# Varying a nanobody against a Hymenobacter GOLD domain-containing protein

The surface this nanobody covers on its target, a GOLD domain-containing protein from Hymenobacter, consists of beta strands and their adjoining loops. The strands mix hydrophobic and polar side chains with a charged arginine, while a loop of glycine, serine and threonine offers exposed backbone for hydrogen bonds.

Target sequence: MNILLFAAFALGLTSCLSTSPDTCQSTALTPVLSATGPKTIAVNQPATFTLSYEIQNGCGTFAGLQEQANTDTRLVGVNIKYDGCNCPQTVTPAQTTYTFQPTTAGTYYVRFVGSTGYLIDTLVAK

Starting nanobody: DVQLVESGGGLVQAGGSLRLSCAASGFTPSFYLEYWGRQAPGKGREWVSDINLIDGEIYYASSVKGRFTISRDNAKNTLYLQMNNLKPEDTALYYCVKIRRRGGLAHLVWGQGTQVTVSS

In silico complex, binder last:
């Protein structure tokens, strides 16, 4: 029975980490503080909303939007990834945009996860 | 860590009713937003209904309004979805999400879901 000595070369030099990386990474929504966009739009035209939020410390970076939708509602959250154990305690204002394009006429409710509830923008597509 | 466990799903004929529950296990933080979502096979996740625990406001997706009722038992910290007049298009994995504030952030806790299957 021939046994091949191909040990998988994991870079198995475990460096002694002074901190655990798994306890110093997180992703969470940051509350949307304001959401500005159109109140009416033509069908098949993109509607763009400008979202203002805060990054709570110097380890945070924008990590995309979370969206759940149904026929007339868009539920939207702003993800921030925090990566690091020793973070500057600086709160940084930031903005991003959320865009969707209604394909049918009607009233749409764009609901942003805020600090005390949803911020709701009503959009009428004609 | 808090975990959310949904229950009350199952197989039901069209026109029937089910009541879903979402219970938190362990020590439960203060949530301010709670909602039900669903995901049909091969489709994206769809928001169904929510409740704001600060002001008590409740909203429903238009497809379920008048048929579904969201409610809460504050003593048991349990979220409910009463589903009446079920239709085949309501077939989905139903899950709850609860949102808390911590350190200036909105932290979501997700349930794993309970299957609802509506036969014609």
């Amino acid at each position: 029975m021939n046994i091949l000595l191909f040990a998988a070369f994991a870079l198995g030099l475990t460096s002694c980490l002074s901190t655990s990386p798994d306890t110093c990474q997180s992703t969470a929504l940051t509350p949307v503080l304001s959401a500005t966009g159109p109140k009416t739009i033509a069908v098949n035209q993109p509607a763009t909303f400008t979202l203002s939020y805060e990054i709570q410390n110097g380890c945070g970076t924008f990590a995309g939007l979370q969206e759940q939708a149904n026929t007339d509602t868009r539920l939207v959250g702003v993800n921030i990834k925090y990566d690091g154990c020793n973070c500057p305690q600086t709160v940084t204002p930031a903005q991003t945009t959320y865009t969707f394009q209604p394909t049918t006429a009607g009233t749409y409710y764009v609901r942003f996860v805020g600090s005390t509830g949803y911020l709701i923008d009503t959009l009428v597509a004609k | 860590d808090v975990q959310l466990v949904e229950s009350g799903g199952g197989l039901v004929q069209a026109g029937g009713s089910l009541r879903l529950s979402c219970a938190a296990s362990g020590f439960t933080p203060s949530f301010y937003l709670e909602y039900w979502g669903r995901q049909a096979p091969g489709k994206g996740r769809e928001w169904v209904s929510d409740i704001n625990l600060i002001d008590g406001e409740i909203y429903y997706a238009s497809s379920v309004k008048g048929r579904f009722t969201i409610s809460r038992d504050n003593a048991k910290n349990t979220l409910y979805l009463q589903m009446n007049n079920l239709k085949p298009e309501d077939t989905a994995l139903y899950y709850c999400v609860k949102i808390r504030r911590r350190g200036g952030l909105a932290h979501l806790v997700w349930g794993q879901g309970t299957q609802v299957t509506v036969s014609s």

Residues are numbered sequentially along each chain, not by an antibody scheme. All structures and binding changes here are computed predictions, unconfirmed by measurement. Each step makes a swap in the best design so far and is judged against that design.

## Step 1: Y32V

The binder's Y32, in CDR1, hydrogen-bonds to the backbone of target G114 and rests against S115 and T116. With valine here, the nanobody is predicted to bind far less strongly. No reliable pose emerges, but a short, branched side chain plausibly cannot reach the loop as tyrosine does.

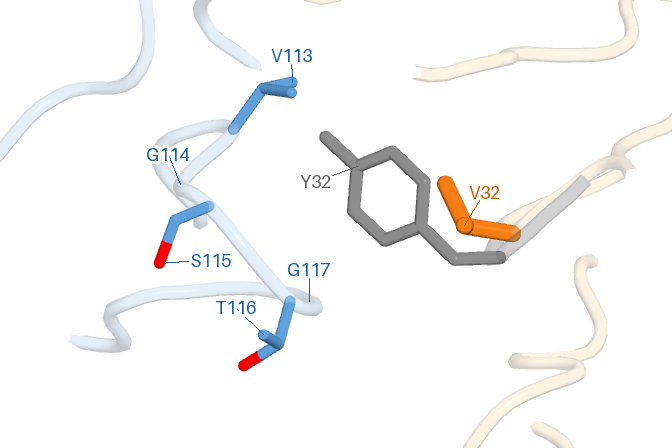
Y32V beside target V113 to G117, with the old side chain gray, the new one orange and target residues blue. Only one of the repeated predictions is pictured each time, with dashes for its possible hydrogen bonds; only those that persist from model to model count as bonds in the text.

## Step 2: Y32T

Threonine replaces the same tyrosine, which touches target G114 to T116. In the model, Y32T appears detrimental to binding. T32 makes no lasting contact. Binder R101 picks up a hydrogen bond to the G114 backbone and binder A61 meets target N70, apparently without making up the loss.

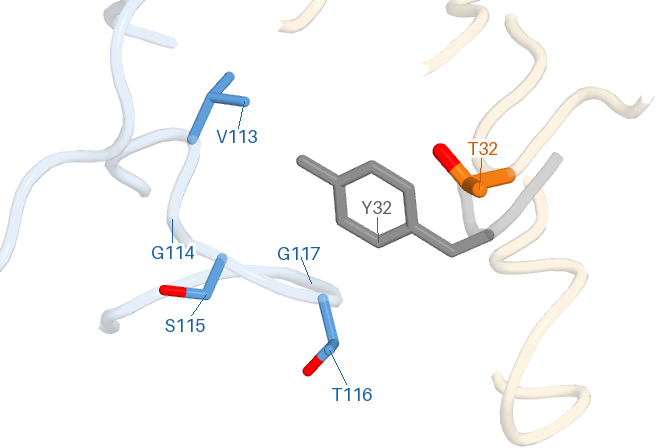
Y32T beside target V113 to G117.

## Step 3: D50R

D50, in the binder's CDR2, forms a salt bridge with target R111 and lies against Y118. Comparing D50R with the best design so far gives a large predicted advantage to the existing design. The variant cannot be placed with confidence. The likely cause is charge reversal, which would set two arginines face to face.

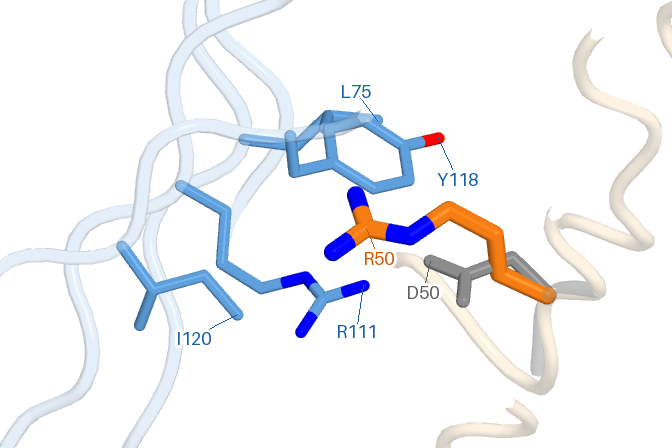
D50R laid onto the earlier design's pose, with target L75, R111, Y118 and I120.

## Step 4: Y32N

Asparagine puts a small amide in place of the ring that lies on target S115 and T116. The computed verdict on Y32N is much poorer binding. With no dependable pose, contacts cannot explain the result, though it suggests that hydrogen-bonding ability alone is insufficient.

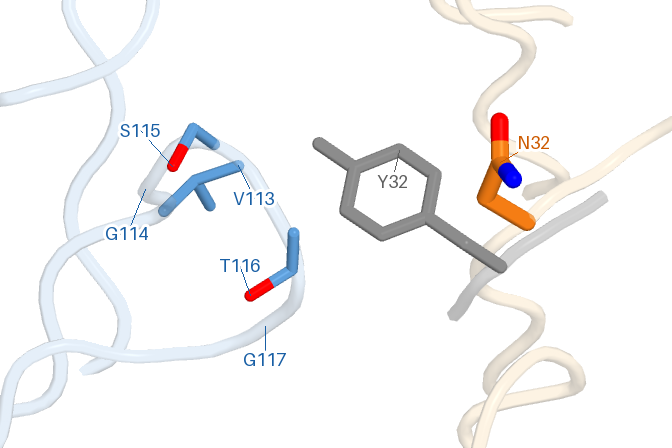
Y32N near target V113 to G117.

## Step 5: A106Y

A106, in the binder's CDR3, touches target L29 and shares a backbone-to-backbone hydrogen bond with it. With tyrosine here, the nanobody is expected to bind more strongly, and A106Y is carried forward.

Y106 keeps both interactions, reaches target P31 and S115, and hydrogen-bonds to the S115 backbone. It probably covers surface that alanine leaves bare. Among other shifts, binder W47 and H107 gain hydrogen bonds to the backbone of target A69 and T27, respectively, while binder Y35 loses its bond to Q68.

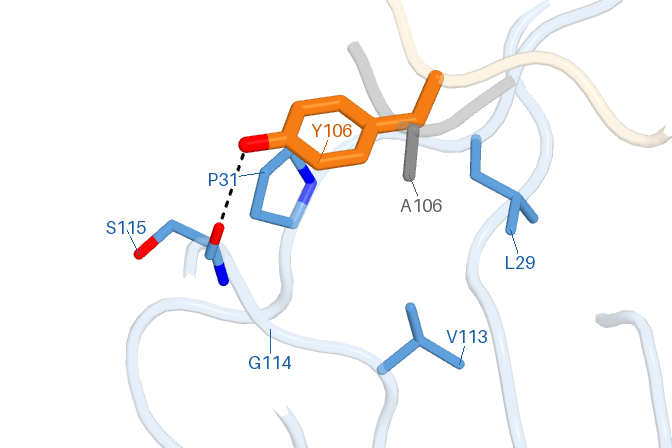
A106Y with target L29, P31 and V113 to S115.

## Step 6: Y32N

Asparagine now replaces Y32 in the design carrying Y106, where Y32 bonds to the target's G114 backbone and touches T116. By prediction, the swap appears strongly detrimental. N32 holds no stable contact, binder I54 leaves T116, and Y106 no longer lies against S115. The tyrosine at 32 may therefore help seat other binder residues on this loop.

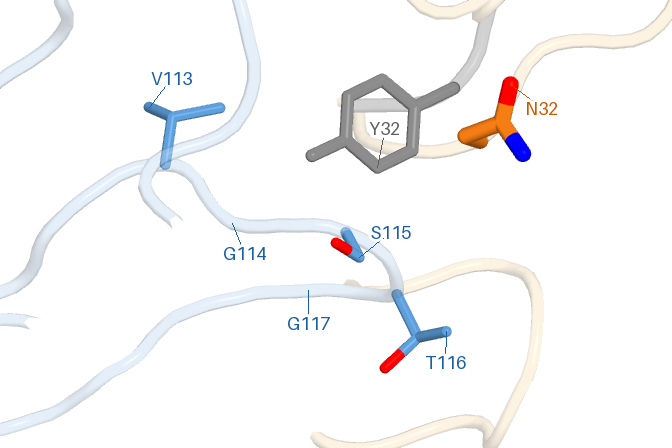
Y32N with target V113 to G117.

## Step 7: N52S

The binder's N52, in CDR2, hydrogen-bonds to the backbone of target T116. Between N52S and the best design so far, the modelled advantage goes to the latter. S52 has no persistent contact, and binder Y106 loses its packing against S115. Serine is probably too short to bridge the gap.

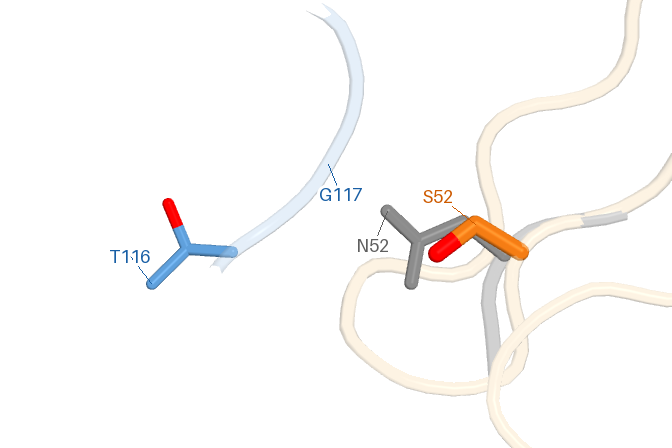
N52S beside target T116 and G117.

## Step 8: Y32R

Long, flexible arginine replaces the tyrosine that engages target G114 and T116. The predicted result is much poorer binding. R32 does bond to the backbone of target S115, but binder R101 loses its own bond there and I54 parts from T116. A new polar contact seems a poor substitute for the ring's packing.

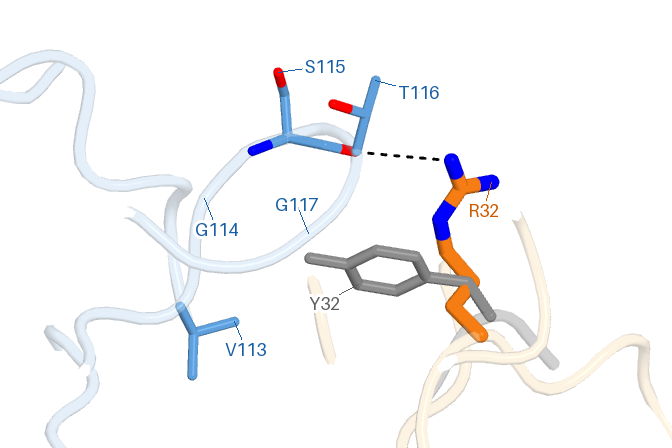
Y32R beside target V113 to G117.

## Step 9: Y32H

Histidine offers a smaller, more polar ring where Y32 meets target G114 and T116. So edited, the nanobody is predicted to bind far less strongly. No trustworthy pose shows why, but aromatic character without tyrosine's reach seems inadequate.

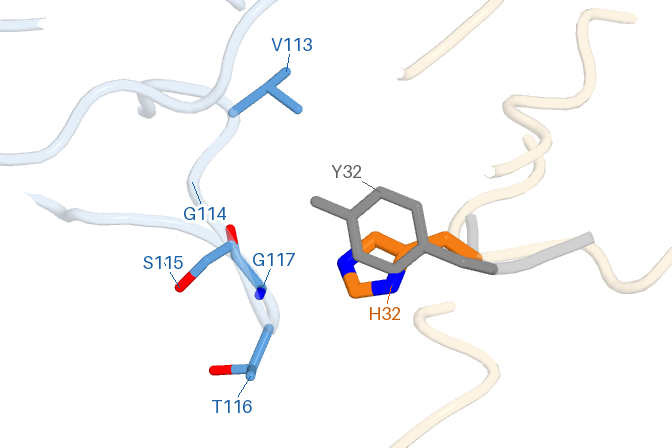
Y32H near target V113 to G117.

## Step 10: L33W

L33, in the binder's CDR1, sits against target Y118. In the calculation, L33W appears detrimental to binding. W33 spreads over T116, G117 and Y118, yet binder Y32 loses its hold on G114 and T116, and binder Y35 leaves target L75. The bulky indole probably makes its contacts by displacing its neighbors.

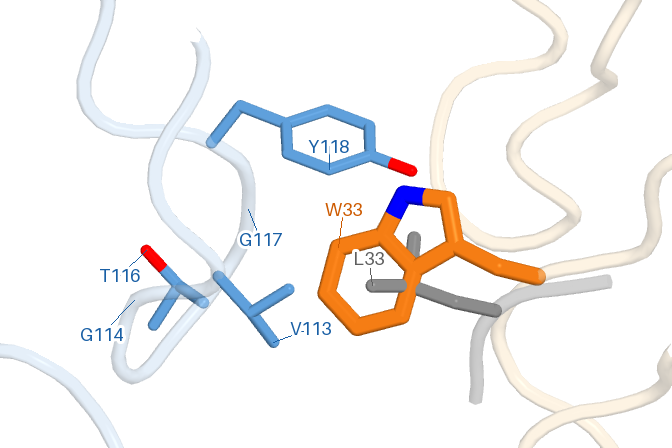
L33W with target V113, G114 and T116 to Y118.

## Step 11: Y32S

Serine keeps a hydroxyl but removes the ring of Y32, the partner of target G114 and T116. Against Y32S, the best design so far holds the predicted advantage. S32 finds no steady partner, and binder I54 again loses T116. Serine and threonine cost less than the other replacements here, a difference the contacts do not explain.

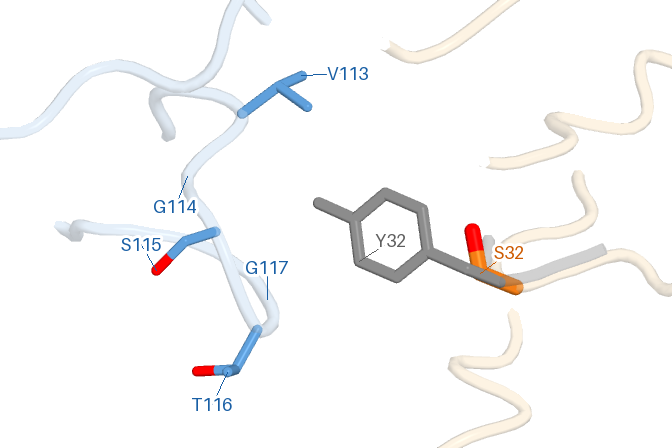
Y32S beside target V113 to G117.

## Step 12: Y106L

The binder's Y106 covers target L29, P31 and S115, with hydrogen bonds to the backbones of L29 and S115. The computed verdict on Y106L is improved binding, so leucine is carried forward.

L106 retains the L29 bond and nestles among L29, P31 and V113, giving up S115. Binder Y35 regains its bond to target Q68, although binder H107 loses its contacts. Since tyrosine beats alanine and leucine beats tyrosine, this patch seems to reward a well-fitted hydrophobic group more than sheer size or an extra hydrogen bond.

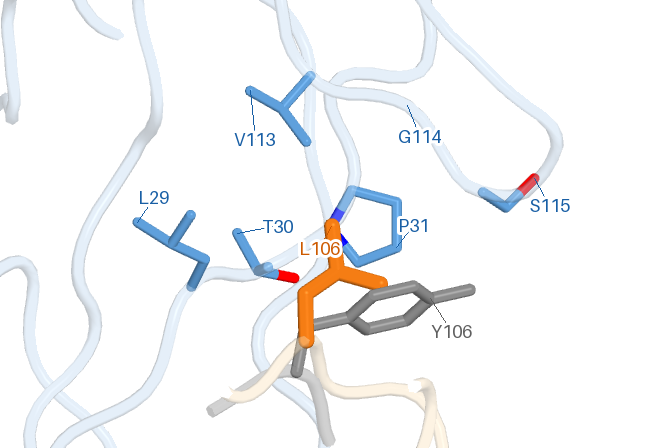
Y106L with target L29 to P31 and V113 to S115.

## Step 13: R101S

R101, in the binder's CDR3, hydrogen-bonds to the backbone of target S115 in the best design so far. With serine instead, the nanobody is expected to bind less strongly. S101 makes no consistent contact, although binder Y32 gains one with target G117. Arginine's length is probably what lets this position reach the loop.

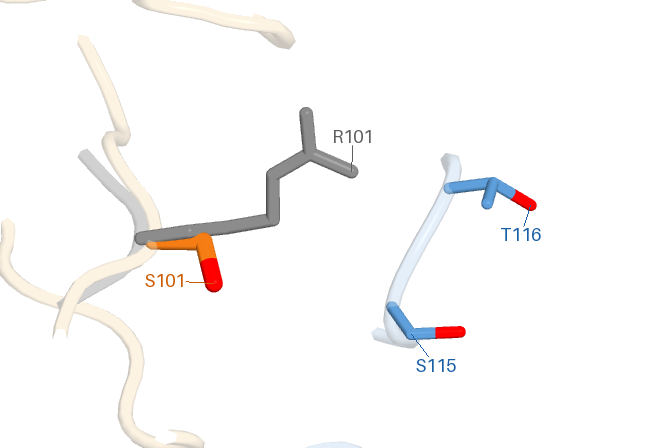
R101S beside target S115 and T116.

## Step 14: Y59F

Y59, in the binder's CDR2, leans on target R111, and phenylalanine removes only its hydroxyl. The swap appears inconsequential for predicted binding, so Y59 stays. F59 still meets R111 and also touches I120, suggesting that the ring supplies the useful contact.

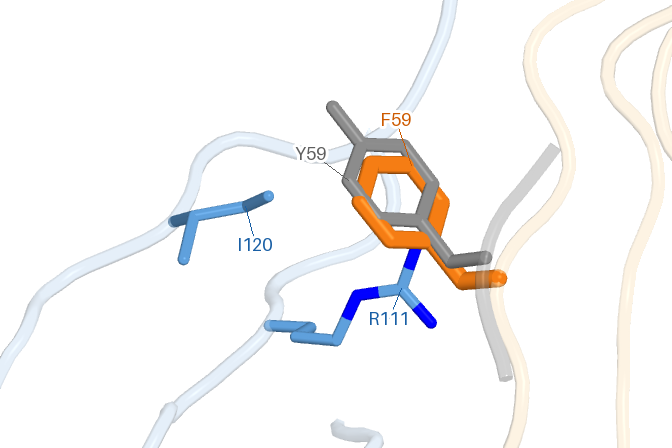
Y59F with target R111 and I120.

## Step 15: L105F

The binder's L105, in CDR3, contacts target A28, T30, Q56 and Y82. Comparing L105F with the best design so far gives the predicted advantage to the variant, and the swap is kept.

F105 lies against A28, Q56 and Y82. Target T30 now hydrogen-bonds to the backbone of binder G104 and touches L106, which leaves V113. The flat ring may fit better beside Y82, or the gain may come from CDR3 settling against T30.

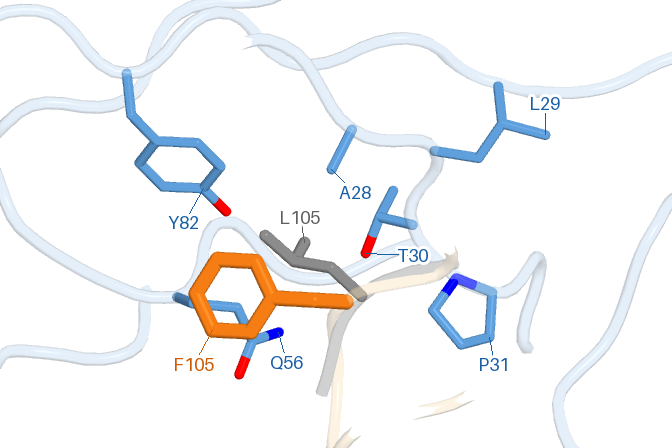
L105F with target A28 to P31, Q56 and Y82.

## What this target wants from a binder

The best design overall carries L105F/A106L and is predicted to bind far more strongly than the start, with a confidently modelled interface.

Final nanobody: DVQLVESGGGLVQAGGSLRLSCAASGFTPSFYLEYWGRQAPGKGREWVSDINLIDGEIYYASSVKGRFTISRDNAKNTLYLQMNNLKPEDTALYYCVKIRRRGGFLHLVWGQGTQVTVSS

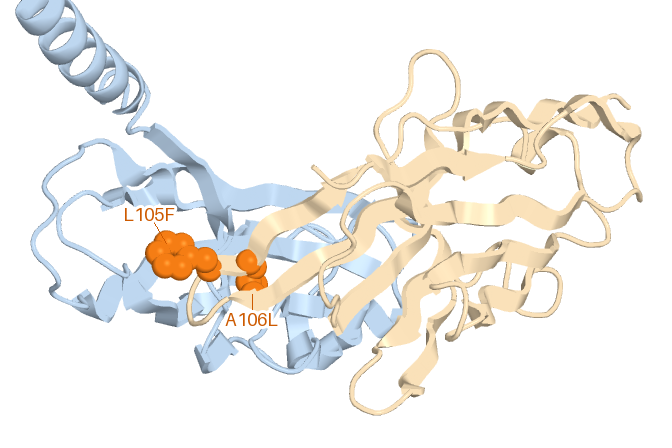
The final complex, with the target pale blue, the binder pale orange and side chains that differ from the start as orange spheres.

The predictions favor hydrophobic CDR3 side chains along target A28 to P31: phenylalanine at binder position 105, and leucine at 106 with its backbone bonded to L29. At the target's G114 to T116 loop, they favor side chains able to reach its backbone, namely binder Y32, N52 and R101. Opposite target R111, they favor keeping the acidic D50 and accept either tyrosine or phenylalanine at 59. Binder Y35, R45, E46, W47 and Y95 cover the region around target Q68 and N70, but their preferences are untested.

The same predictions argue against replacing Y32, shortening 52 or 101 to serine, placing a positive charge at 50, or crowding position 33 with tryptophan.